Designing a nanobody against Csm2

The target is the type III-A CRISPR-associated protein Csm2 from Haliscomenobacteraceae.

Target sequence: MAYQRQKRGQNEHIQVPDFQKTWIQEGIKGDAITFAEKLGEKLAQERFTTSQIRNFYGELKRIQLKGIASHKSAFHLLRPKLAYAAKRAEKSGGRGANRFKDEIFKAHQAVNIDENGFEDRFQNFCDLCEAILAFHKASGGKD

Starting nanobody, numbered straight along the chain like the target: DVQLVESGGGLVQPGGSLRLSCAASESISSDVIMAWYRQGPGEQRELVAVIFSRGITYYADSVKGRFTISRDNAKNMVYLLMSNLRPEDTAVYYCNRFGEPPWGQGTQVTVSS

Predicted starting complex, target first:
């Protein structure tokens, strides 16, 4: 119960810090981890499920393992796939899927995959997504 | 389930150093996020350090610059190197798969003159 106690608040107003593209451009810092923590909590509160975020992360891990330089089209396709998934999730009443989509779109755009240095920015993007998934699960996100 | 056993705690003077160890009962995948937590007397358990799957680390502000988390997947070990220890670092330290029960017994660190 120890870690979960600082995140407990069934009607608590969770404020998610603004995304900063410098996390993707320059590297993950402590404020990015705080963002991931608060976003993960908010997503759980808004009933975004662990299976939804895990499906997205599974696609991302495949690109990471096979190499982003030869899989740029798969990276581009993450956006329409996420938009479609968010639209379907609206029918079950969860606001979290749109929140996740909106934040991920900002991070995805910051990778700027057609410019020099995209491999490092892609790795930072993956690190941010991993942190969001971890904190969402730690906040009691359901499958 | 993987069992985690903490060790390496002890009594140390302020400014001293300790290395805590976390032994896993079986191989831990490199994509498992590992963390150290601590719980001081009468306090809630708090996050100290995290190591993510790609080796990126995160530290609580209270320990940043003084503590280093690392892992050795070949030995199924996670470490916490603690330097420049302060009395406020006195706590039972726990190694954990980031946020997931069960918790081990922990290892006591006492910083006292």

Every structure and binding effect described here is computed, not measured.

Q: The binder's F52, in CDR2, rests against the target's I33, E130 and A131. Can you tell me if F52S compromises predicted binding?

A: It does, and the variant has no reliable pose. Serine is small and polar, so it probably leaves bare the greasy patch that the ring covered. The starting design stays as the baseline.

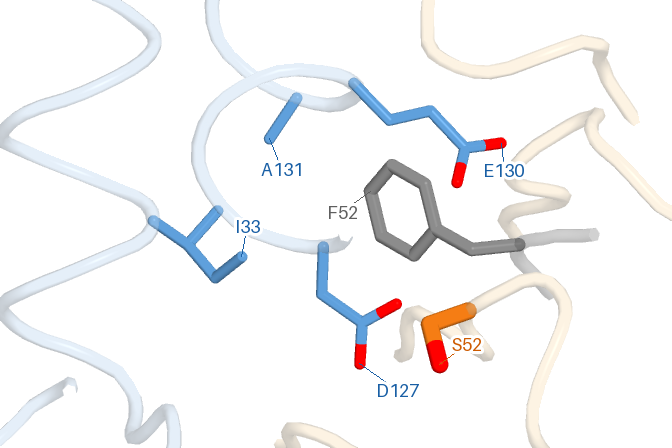
F52S near the target's I33, D127, E130 and A131, with the old side chain gray, the new one orange and target residues blue. These views use one predicted model apiece and draw its polar contacts as dashes; the text follows the consensus of the predictions, so the two can differ.

Q: Next door, the binder's S53 hydrogen bonds to the target's E130 through both backbone and side chain. How does binding shift, if at all, with S53R?

A: Predicted binding stays about level, though the pose moves. R53 forms a salt bridge with the target's D127, hydrogen bonds to N124 and lies against Q123. The binder's L47 and Y58 reach the target's F135, and Y58 hydrogen bonds to E37. In exchange, position 53 gives up its bonds to E130, F52 leaves E130 and R54 stops packing against Q123. Gains and losses seem to cancel, and the baseline keeps serine.

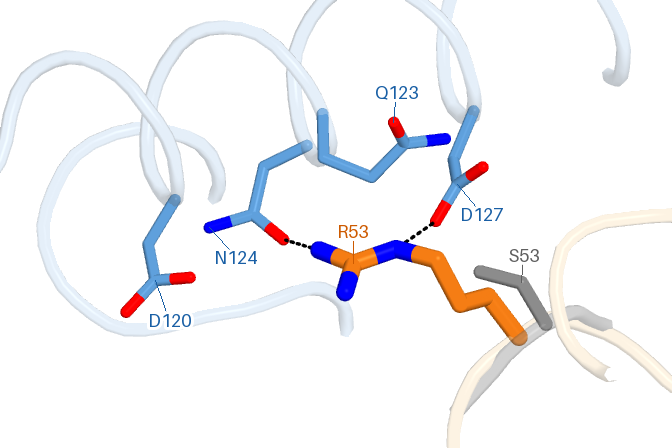
S53R near the target's Q123, N124 and D127, with the old binder laid onto the new pose.

Q: The binder's Y58, also in CDR2, touches the target's G30 and I33, the latter shared with F52. How does F52E/Y58F alter recognition of the target?

A: Modelled recognition gets much worse, with no convincing placement. Y58F removes only a hydroxyl, while F52E brings a negative charge to a partly hydrophobic patch beside the target's E130. Glutamate is the likelier culprit, but the trial doesn't separate them.

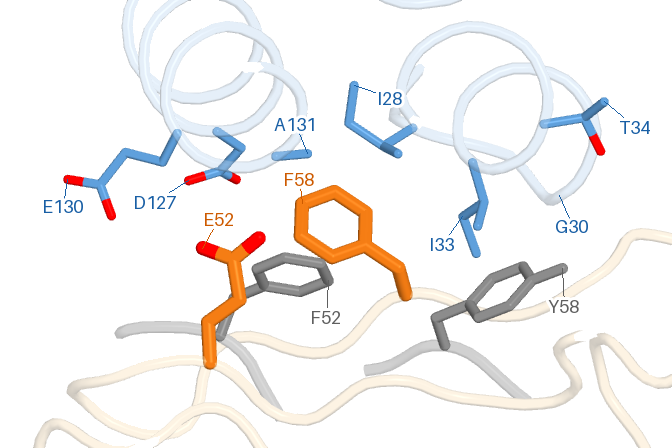
F52E/Y58F near the target's G30, I33, E130 and A131.

Q: Does S53Y, replacing the binder serine that bonds to the target's E130, give better affinity than the baseline?

A: No, predicted affinity is poorer and the pose is uncertain. Size alone is an unlikely explanation, since arginine was tolerated. A rigid, neutral ring may disturb the bonds to E130 without offering a salt bridge in return.

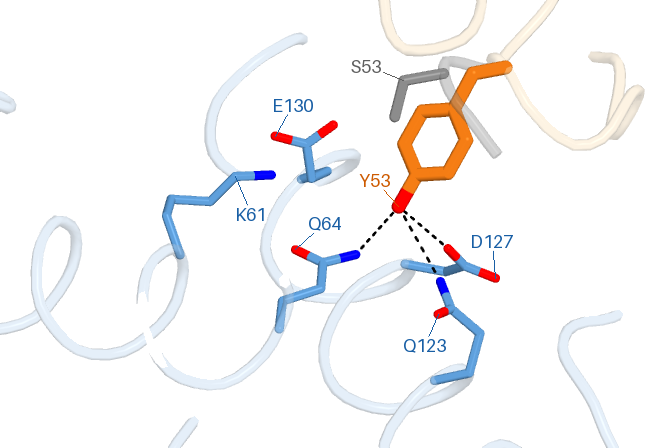
S53Y near the target's Q123, D127 and E130.

Q: The binder's D31, in CDR1, just grazes the target's E130, while S53 bonds to it and Y58 covers G30 and I33. Is D31K/S53Y/Y58A worse at binding than the baseline?

A: Yes, it is predicted to be worse, and no dependable pose emerges. S53Y was already unfavorable alone, and alanine probably sacrifices the packing of Y58. Any effect of reversing the charge at position 31 is hidden.

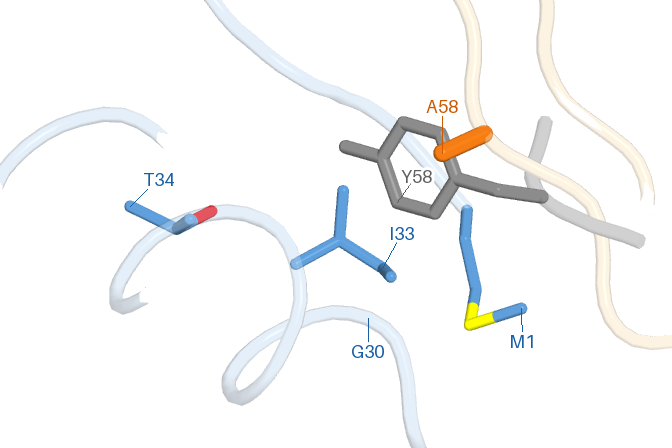
Y58A near the target's G30, I33 and T34.

Q: The binder's R54, in CDR2, makes a salt bridge with the target's D127 and both packs against and hydrogen bonds to Q123. Its F98, in CDR3, lies on the target's A134 and F135. If R54A/F98M were built, would it beat the baseline?

A: Probably not; it is expected to fall short, and its placement is unclear. Alanine cannot pair with an acid, and methionine trades a flat ring for a flexible chain. Either could account for the loss.

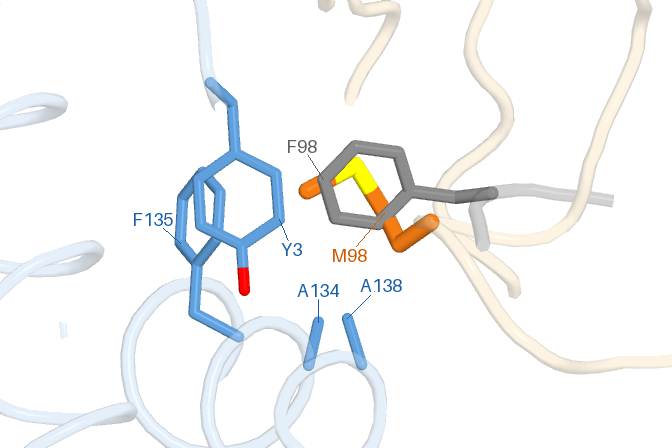
F98M near the target's A134, F135 and A138.

Q: The binder's F52 and Y58 share the target's I33, and R54 pairs with D127. Can you tell me if F52V/R54K/Y58L compromises binding?

A: Yes, computed binding suffers, and the complex is poorly defined. The mutations preserve hydrophobicity and charge, which suggests that shape matters too. Two rings disappear, and lysine offers fewer hydrogen bonding options than arginine.

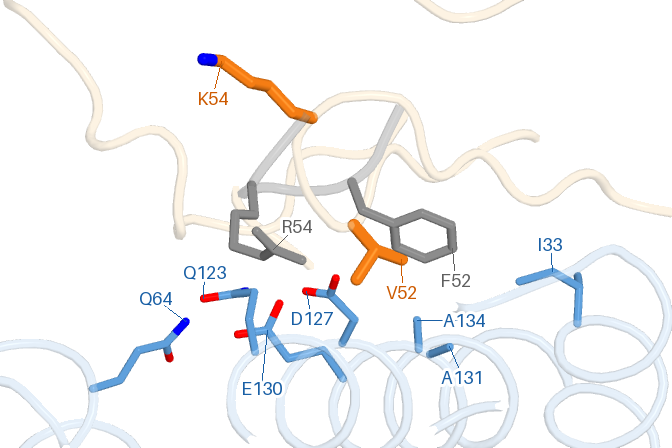
F52V and R54K near the target's I33, Q123, D127, E130 and A131.

Q: The binder's E100, in CDR3, forms a salt bridge with the target's K137, while F52 covers A131 and R54 pairs with D127. Which way, if any, does binding shift with F52Y/R54Y/E100R?

A: Predicted binding shifts sharply downward, leaving no trustworthy pose. Both salt bridges lose their binder partner, R100 could repel K137, and a hydroxyl is added at a packing site. Their separate costs are unknown.

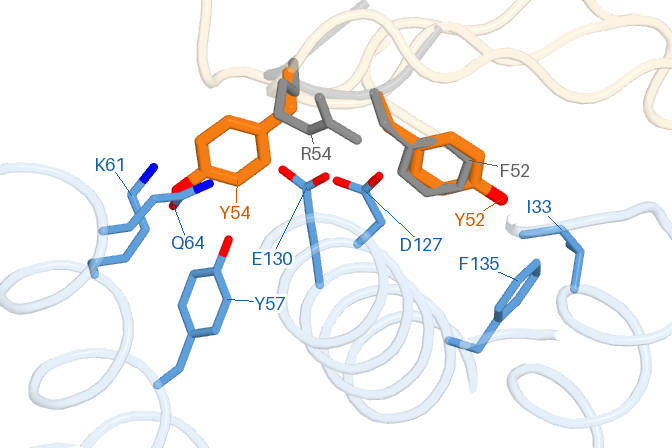
F52Y and R54Y laid onto the earlier pose, near the target's I33, D127, E130 and F135.

Q: The binder's I56, in CDR2, leans on the target's D127, with S53 on E130 and Y58 on G30 and I33. How does S53T/I56K/Y58L alter recognition?

A: Recognition is predicted to worsen, and the binder finds no clear position. Lysine beside an acid sounds attractive, but any benefit may be outweighed by losing the ring at 58 or crowding position 53 with a methyl group.

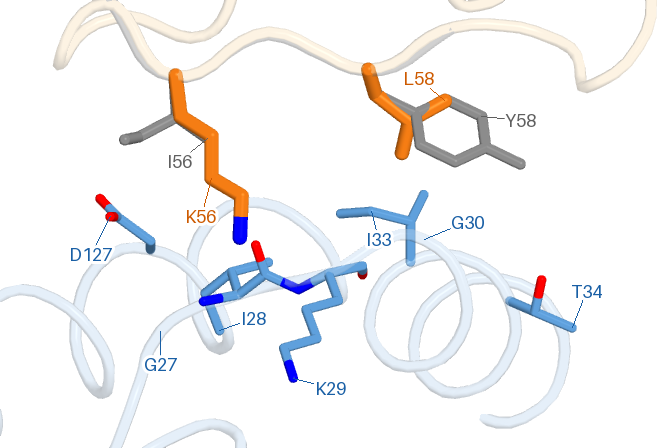
I56K and Y58L laid onto the earlier pose, near the target's I28, G30, I33 and D127.

Q: Beside the binder's I56, which touches the target's D127, T57 has no steady contact. Does I56L/T57L give better affinity than the baseline?

A: Yes, predicted affinity is better, and this becomes the baseline. L56 keeps D127 and adds I28, in a target loop, while L57 brushes the target's I33. The pose shifts: the binder's Y58 gains a hydrogen bond to E37 and packs against F135, and F52 leaves the target's I33. Leucine branches farther from the backbone than isoleucine, which may help it reach I28, although neither mutation was tested alone.

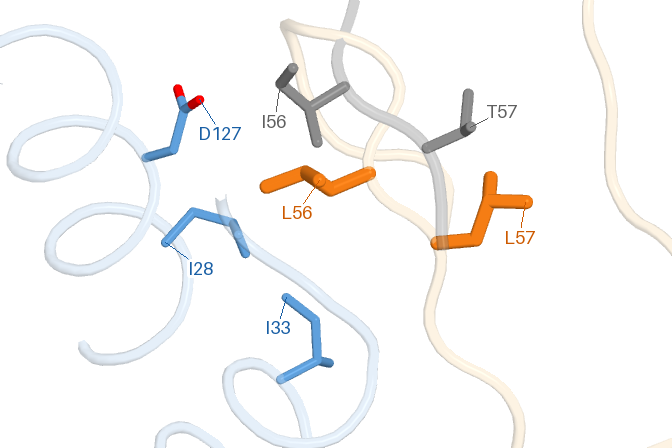
I56L/T57L near the target's I28, I33 and D127.

Q: The binder's own I33, in CDR1, packs against the target's E130, which S53 also holds, and F98 now rests on A134. Is I33Y/S53K/F98W worse at binding than the baseline?

A: Yes, far worse in the prediction, with no credible pose. All three side chains grow, so crowding against the target's helical surface is plausible, as is disruption of the bonds to E130.

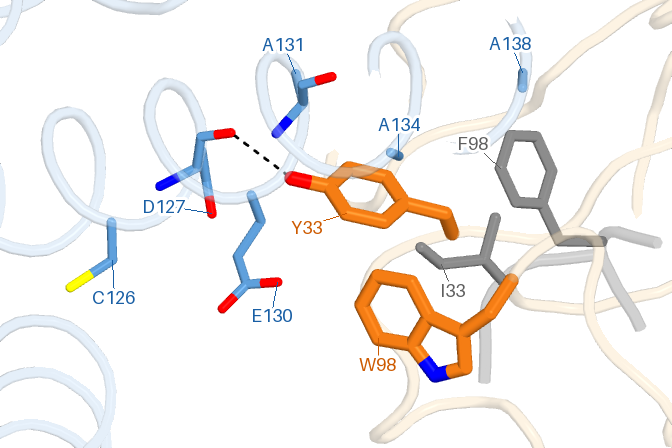
I33Y and F98W near the target's E130, A131, A134 and A138.

Q: With the binder's I33 on the target's E130 and L56 on I28 and D127, would I33D/L56I beat the baseline if built?

A: Probably not; it is expected to fall far short, and its pose is unresolved. Aspartate would put one acid against another, and restoring isoleucine at 56 may give up the contact with I28.

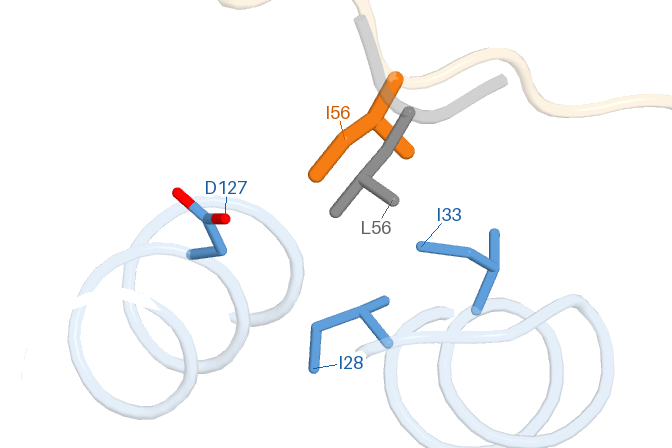
L56I near the target's I28, I33 and D127.

Q: The binder's V32 in CDR1 and G55 in CDR2 have no steady contacts, and L57 only skims the target's I33. Can you tell me if V32A/G55N/L57I compromises binding?

A: It doesn't; predicted binding strengthens, and all three carry into the new baseline. The pose shifts, yet A32 and N55 remain out of steady contact and I57 still only skims the target. These contacts don't explain the gain, though altered loop shape might.

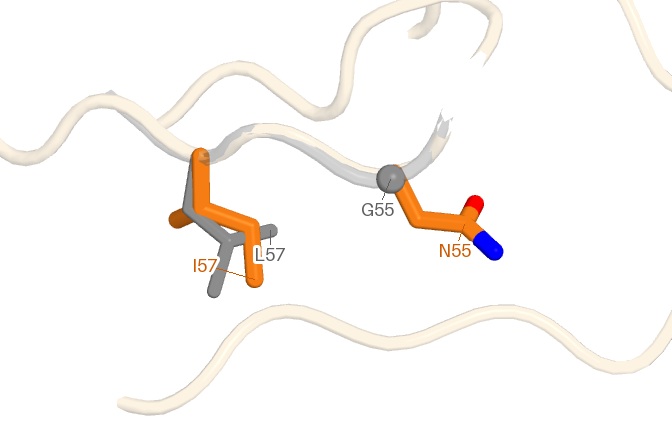
G55N and L57I, with no target residue close enough to draw.

Q: The binder's D31 now has no steady contact with the target. How does binding shift, if at all, with D31N?

A: It shifts upward in the prediction, and N31 joins the baseline. Asparagine makes no steady contact either, so direct contacts offer no explanation. Removing a negative charge may ease longer-range repulsion from the target's D127 and E130.

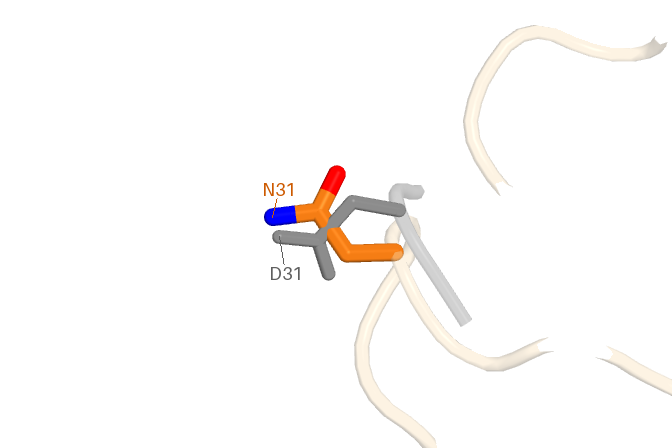
D31N, with no target residue near enough to be shown.

Q: The binder's F52 now sits on the target's A131 and F135, R54 on Q123 and D127, and L56 on I28 and D127. How does F52M/R54Y/L56Y alter recognition?

A: Computed recognition worsens greatly, and no pose is persuasive. The variant removes the ring at 52 and the charge that pairs with D127, while adding bulk at 56. Any of these could contribute.

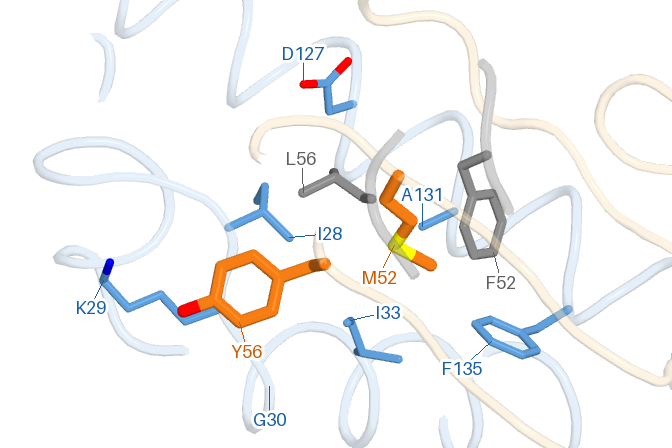
F52M and L56Y near the target's I28, D127, A131 and F135.

Q: The binder's R54 and L56 both touch the target's D127, with R54 supplying the salt bridge. Does R54N/L56D give better affinity than the baseline?

A: No, predicted affinity is much poorer, without a reliable placement. Together the mutations remove a positive charge and add a negative one beside D127, probably turning attraction into repulsion. Aspartate is also a poor partner for the target's I28.

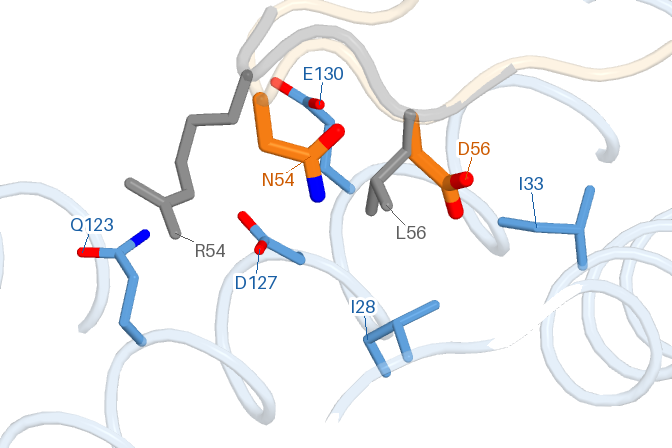
R54N/L56D laid onto the earlier pose, near the target's I28, Q123 and D127.

Q: The binder's F52 packs against the target's A131 and F135. Is F52Y worse at binding than the baseline?

A: Yes, it is predicted to be far worse, and the pose becomes uncertain. The only addition is a hydroxyl, which may lack room or a hydrogen bonding partner there. Together with F52S, this suggests a site that wants a nonpolar side chain of just the right size.

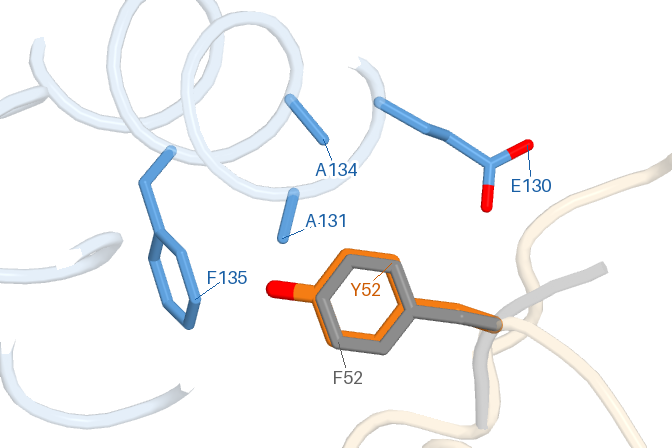
F52Y laid onto the earlier pose, near the target's E130, A131, A134 and F135.

The best design overall carries D31N/V32A/G55N/I56L/T57I. It is predicted to bind far better than the starting nanobody, with moderate confidence in the modelled interface.

Final sequence: DVQLVESGGGLVQPGGSLRLSCAASESISSNAIMAWYRQGPGEQRELVAVIFSRNLIYYADSVKGRFTISRDNAKNMVYLLMSNLRPEDTAVYYCNRFGEPPWGQGTQVTVSS

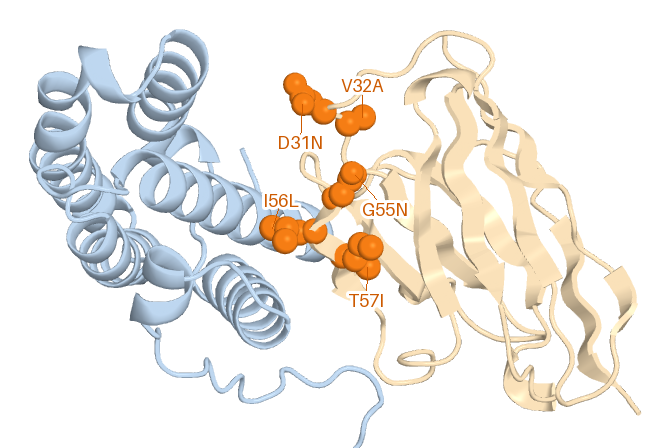
The final complex, with the target pale blue, the binder pale orange and side chains that differ from the start as orange spheres.

Against this largely helical face of Csm2, the predictions favor hydrophobic packing alongside polar partners for the target's acids. The clearest preference is phenylalanine at binder position 52, over the target's A131 and F135. Serine at 53 suits E130, with arginine a roughly even alternative in a shifted pose. The favored design also has the binder's I33 against E130, R54 paired with D127, L56 reaching I28, Y58 on the target's I33 and F135 and bonded to E37, and F98 across A134, F135 and A138. Those positions were only changed in combinations, so their individual importance is less certain.

The predictions argue against serine or even tyrosine at 52, tyrosine at 53, and combinations that remove R54 or put acids beside the target's D127 and E130. They also reward attention to the edges of the interface, where neutral asparagine at binder position 31 is preferred to aspartate without any steady contact with the target.